# Changing a nanobody against a Clostridium TipAS domain

Target, a TipAS antibiotic-recognition domain-containing protein: MCPLLYTNTNNKEKWGDINQETSEIFKGFAELRNSDPGSEEVQELVRRWQKYITDNFYTCTNEILSGLGLMYVEDERFKENLDKNGEGTAKLMAEAIKIYCSK

Starting binder, a nanobody: QVQLQESGGGLEQAGDSLRLSCAASGLTSSINGMGWFRQAPGKEREFVAYINWDGSKTYYTNSVKGRFTISRDNAKNTVYLQMNSLKPEDTAVYYCAREYAPGKVDDEDFYDYWGQGTQVTVSS

The site is largely helical. The binder's CDR2 meets target N56, F57 and Y58, while CDR3 stretches from target I18 and N19 across F57 to M71, F78 and N81. Numbering runs sequentially along each chain, not by an antibody scheme.

All structures and binding effects here are computed, not measured. Each step changes the template, the best binder so far, and only an improvement replaces it.

## Y100->F + P102->I

In CDR3, Y100 touches target M71 and F78, and P102 touches I53, F57, Y58 and L68. Is the binder improved by changing both?

Prediction: It appears not; binding worsens greatly. No reliable pose emerges. Proline's ring may shape the loop to fit this hydrophobic patch.

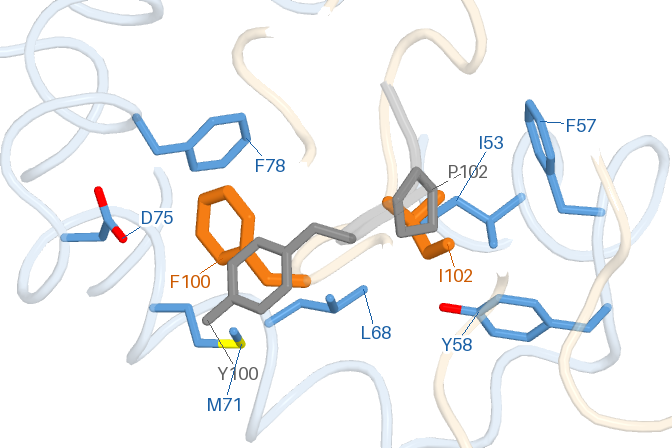
Y100->F + P102->I near target F57, M71 and F78, with old side chains gray, new ones orange and target residues blue. Dashes in these pictures mark polar contacts in a single prediction; the text goes by what most predictions agree on, which may be fewer bonds.

## G55->A + K104->Q + F110->L

G55 in CDR2 has no steady contact. In CDR3, K104 meets target N19 and F26, and F110 meets F78 and N81. Is binding lower or higher afterward?

Prediction: Much lower. The pose is uncertain; losing an aromatic partner for target F78 is one possible cause.

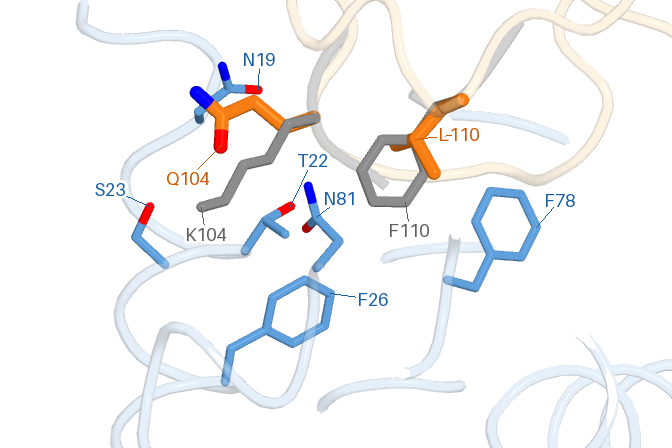
K104->Q + F110->L, laid onto the template's pose, near target F26 and F78.

## S56->M + K57->H + K104->N

In CDR2, S56 lacks steady contact and K57 touches target N56; K104 lies against N19 and F26. Where does this variant land relative to the template?

Prediction: Below it. Without a dependable pose, contacts cannot explain why.

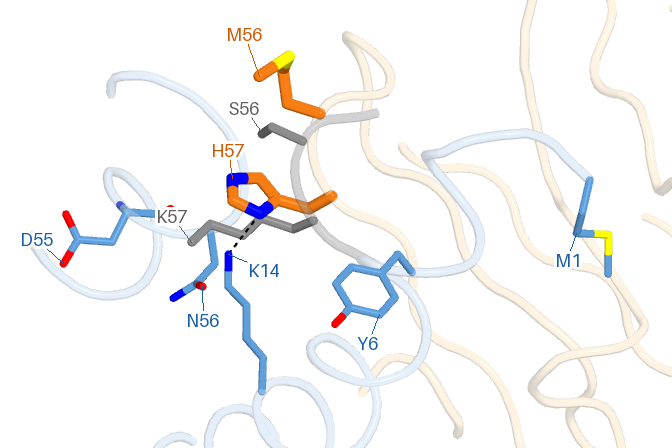
S56->M + K57->H near target D55 and N56.

## Y100->I + P102->V

Y100 covers target M71 and F78, and P102 sits against the F57 patch. Which direction does affinity move?

Prediction: Downward. The binder cannot be placed confidently. Beta-branched residues may suit this loop poorly.

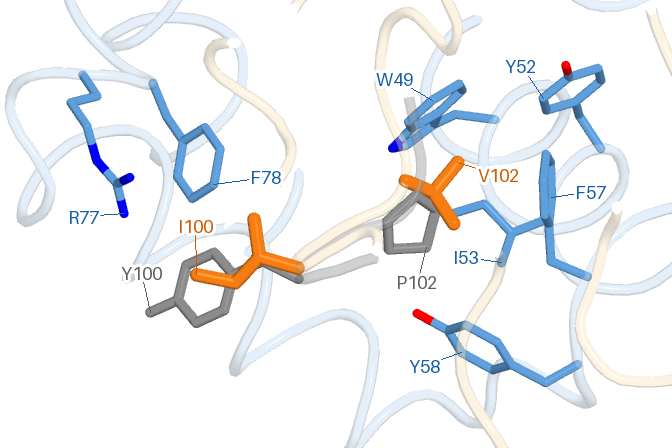
Y100->I + P102->V near target I53, F57 and F78.

## Y50->L + K104->D

Y50 in CDR2 rests on target F57, and K104 on N19 and F26. Is the effect enhancing, neutral or detrimental?

Prediction: Strongly detrimental. No trustworthy pose results. Removing a ring beside target F57 or putting a short acid beside F26 could be responsible.

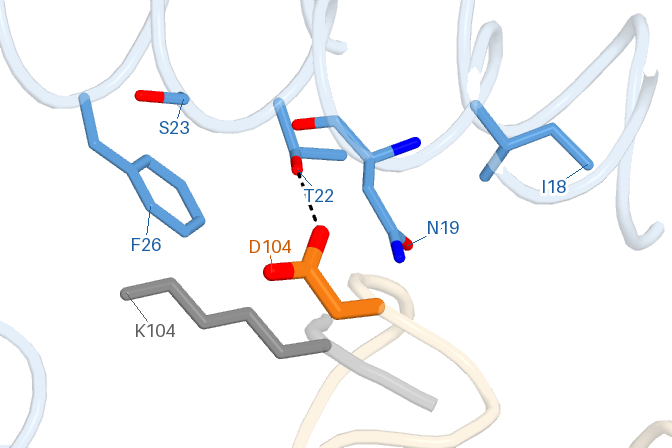
K104->D near target N19 and F26.

## Y100->M + F110->Y

Y100 contacts target M71 and F78; F110 contacts F78 and N81. Does this pair improve the binder?

Prediction: It appears so, greatly, and both changes enter the template. M100 touches target R77 and F78, while Y110 keeps its predecessor's partners. Binder D109 gains a salt bridge to target K84, though other contacts disappear. Flexible methionine may let the loop settle better, but neither change is tested alone.

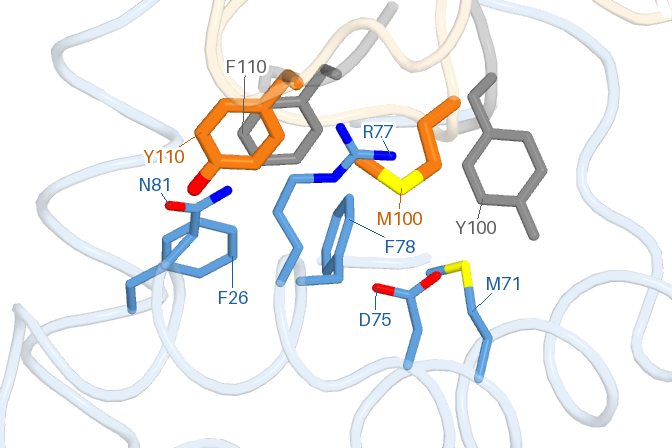
Y100->M + F110->Y near target R77, F78 and N81.

## W53->G + V105->I

W53 in CDR2 leans on target Y58, and V105 in CDR3 on I18 and F57. Is binding lower or higher afterward?

Prediction: Higher, so both are carried forward. G53 only grazes target F57. I105 keeps both partners and makes a backbone hydrogen bond to N19. Its extra carbon may fill the hydrophobic gap better.

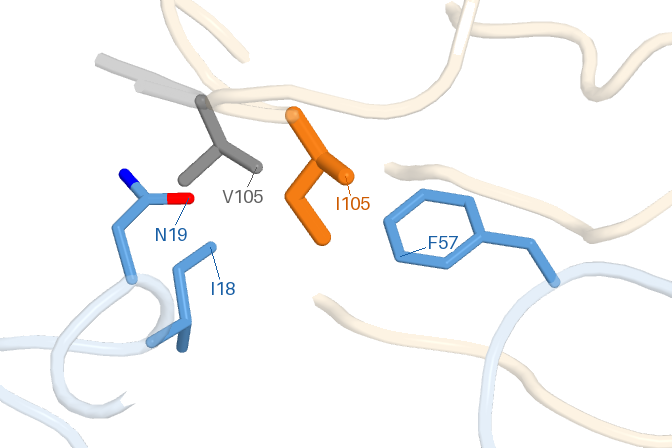
V105->I near target I18, N19 and F57.

## I31->V + I105->V + D106->E

I31 in CDR1 touches target Y58. I105 meets I18 and F57, D106 meets I18, and both hydrogen-bond to N19. Where does this variant land?

Prediction: Below the template. V31 nearly loses target Y58. V105 and E106 trade I18 for W15, and only E106 still bonds to N19. The weaker hold on this target loop may be the cost.

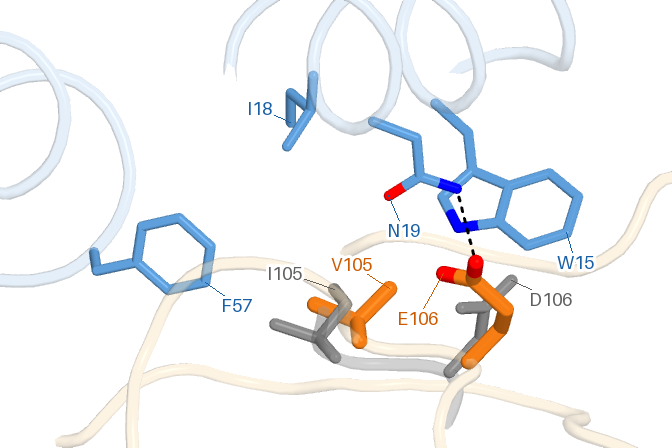
I105->V + D106->E near target W15, I18 and N19.

## E99->Q + K104->Y

E99 in CDR3 rests on target F57, and K104 now touches only N19. Which way does affinity move?

Prediction: Downward. Q99 keeps target F57, and Y104 spreads over N19, T22, S23 and F26. The broader contact does not explain the decline; the lost charges might.

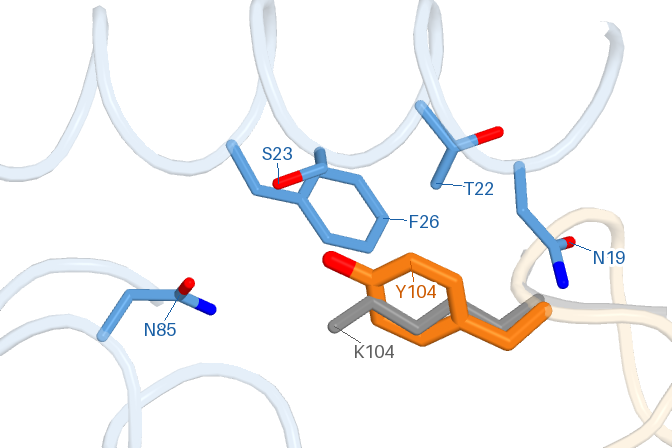
K104->Y near target N19, T22, S23 and F26.

## Y59->E + E99->M + I105->V

Y59 in CDR2 hydrogen-bonds to target N56. E99 and I105 touch F57, and I105 also meets I18 and N19. Enhancing, neutral or detrimental?

Prediction: Strongly detrimental. E59 loses its bond and touches target G16, while M99 and V105 keep their partners. An acid may be a poor substitute for a ring near hydrophobic I18.

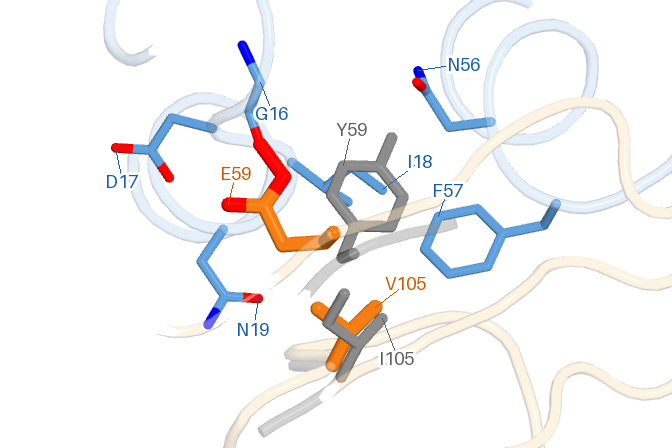
Y59->E + I105->V near target G16, I18 and N56.

## E99->D + A101->Y

E99 touches target F57, and A101 in CDR3 nestles against M71 and F78. Is the binder improved?

Prediction: It appears not; binding worsens sharply. D99 has no steady contact. Y101 reaches target F26, Y72, F78 and L82 and bonds to N81, but the pose shifts and binder Y110 leaves F78. The added bulk probably displaces the loop.

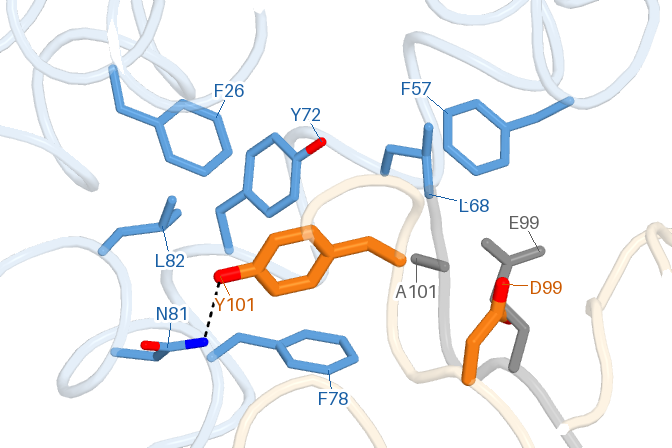
E99->D + A101->Y near target F26, F57 and F78.

## M100->R + K104->Y

M100 lies against target R77 and F78, and K104 against N19. Is binding lower or higher afterward?

Prediction: Neither; essentially the same, so the template stays. R100 touches target M71 and F78, and Y104 again spreads toward F26. Hydrogen bonds are gained and lost elsewhere, perhaps cancelling out.

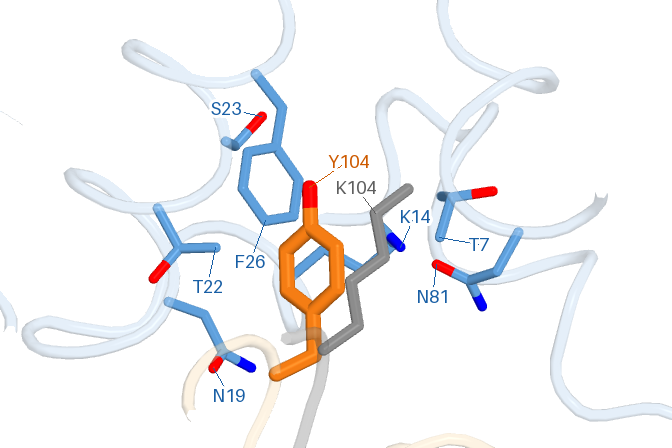
K104->Y near target N19, S23 and F26.

## G53->R + Y59->W + M100->R

G53 grazes target F57, Y59 hydrogen-bonds to N56, and M100 touches R77 and F78. Where does this variant land?

Prediction: Above the template, which it replaces. R53 reaches target Y58, W59 rests on I18, and R100 meets M71 and F78. Binder P102 regains L68, and D107 bonds to N81 again. Long arginine chains and a broad ring may cover these surfaces better, though the credit cannot be divided.

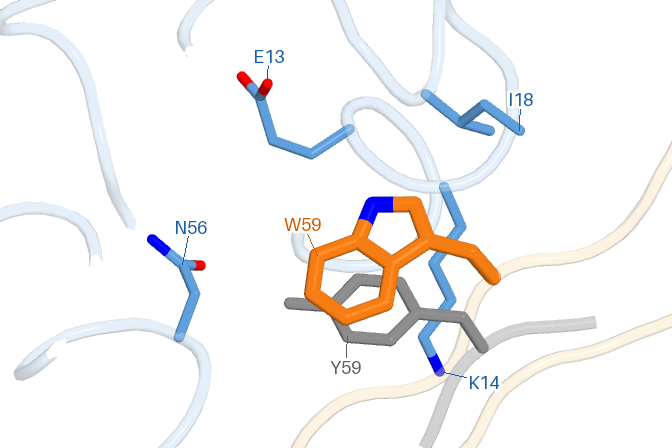
Y59->W near target I18 and N56.

## I105->V + D109->S

I105 meets target I18, N19 and F57. D109 in CDR3 touches R77 and hydrogen-bonds to it and N81. Which way does affinity move?

Prediction: Downward. V105 keeps its contacts, but S109 loses target R77, and binder D107 and Y110 lose their bonds to N81. This polar network may depend on the aspartate.

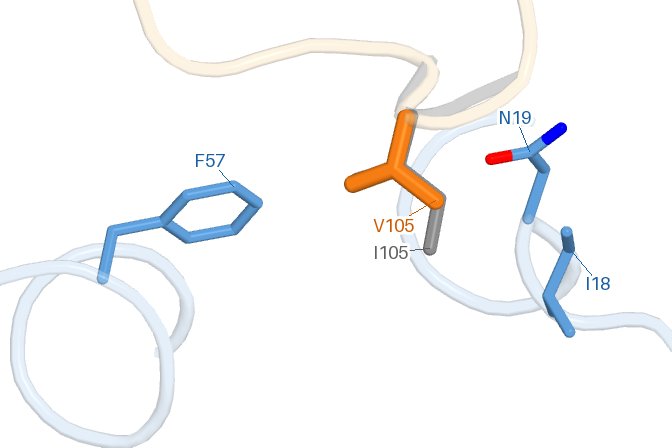
I105->V near target I18, N19 and F57.

## D109->P + Y110->F

D109 bonds to target R77 and N81; Y110 touches F78 and bonds to N81. Enhancing, neutral or detrimental?

Prediction: Detrimental. The pose shifts. P109 merely touches target N81, and F110 meets F26, F78 and N81. Neither makes a hydrogen bond, a likely cause.

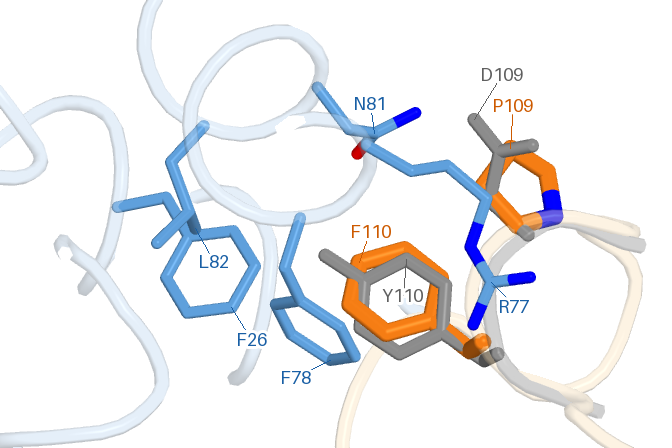
D109->P + Y110->F near target R77, F78 and N81.

## E99->G + A101->F + K104->N

E99 touches target F57, A101 meets M71 and F78, and K104 meets N19 and F26. Is the binder improved?

Prediction: It appears not; binding worsens greatly. The pose is unreliable. As with tyrosine, a ring at binder position 101 may not fit.

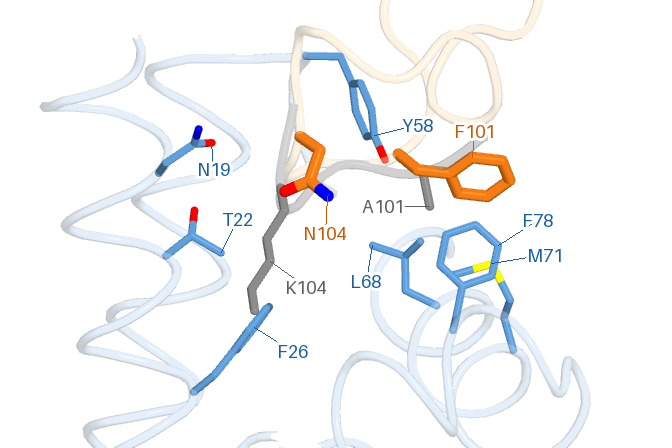
A101->F + K104->N near target F26, M71 and F78.

## R100->S + D107->V

R100 covers target M71 and F78, and D107 in CDR3 hydrogen-bonds to N81. Is binding lower or higher afterward?

Prediction: Much lower, with no convincing pose. Serine may be too short to cover the patch, and valine's side chain cannot hydrogen-bond.

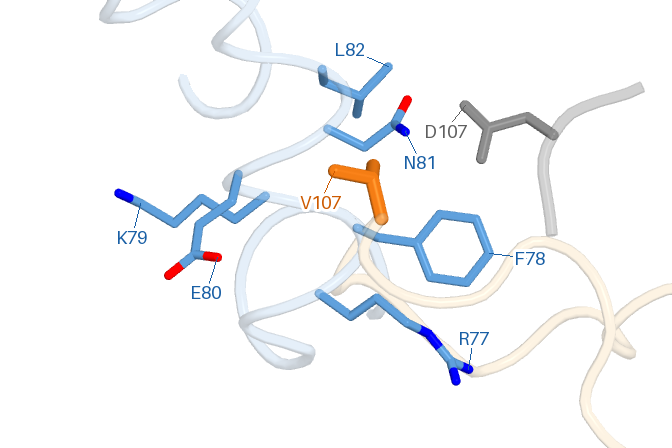
D107->V, laid onto the template's pose, near target N81.

## What the predictions favor

The best design carries W53->R + Y59->W + Y100->R + V105->I + F110->Y. It is predicted to bind far better than the start, with a confidently modelled interface.

Final sequence: QVQLQESGGGLEQAGDSLRLSCAASGLTSSINGMGWFRQAPGKEREFVAYINRDGSKTWYTNSVKGRFTISRDNAKNTVYLQMNSLKPEDTAVYYCARERAPGKIDDEDYYDYWGQGTQVTVSS

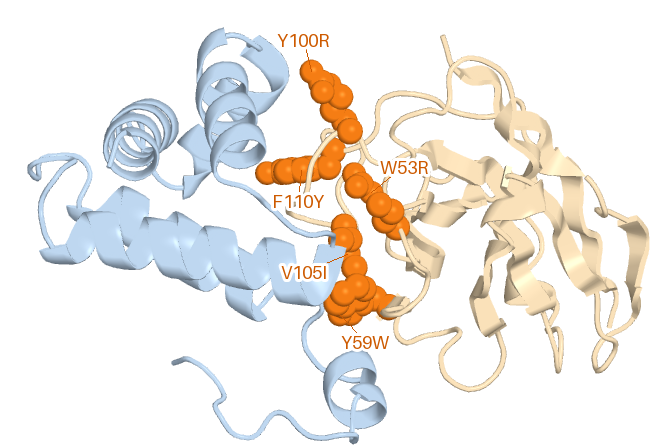
The final complex, with the target pale blue, the binder pale orange and side chains that differ from the start as orange spheres.

Because changes came in groups, each preference is an inference. Around target I18 and F57, the predictions favor hydrophobic cover from binder Y50, W59, P102 and I105, with E99 alongside. Against target M71 and F78, they favor a long, flexible residue at binder position 100, a small A101 and an aromatic Y110. At the polar edges, they favor binder D106 bonding to target N19, and D107, D109 and Y110 bonding to N81.

Variants fare worse in the models when they put a ring at binder position 101, shorten 104 or 105, or replace E99, P102, D107 or D109. More contact alone does not ensure better predicted binding.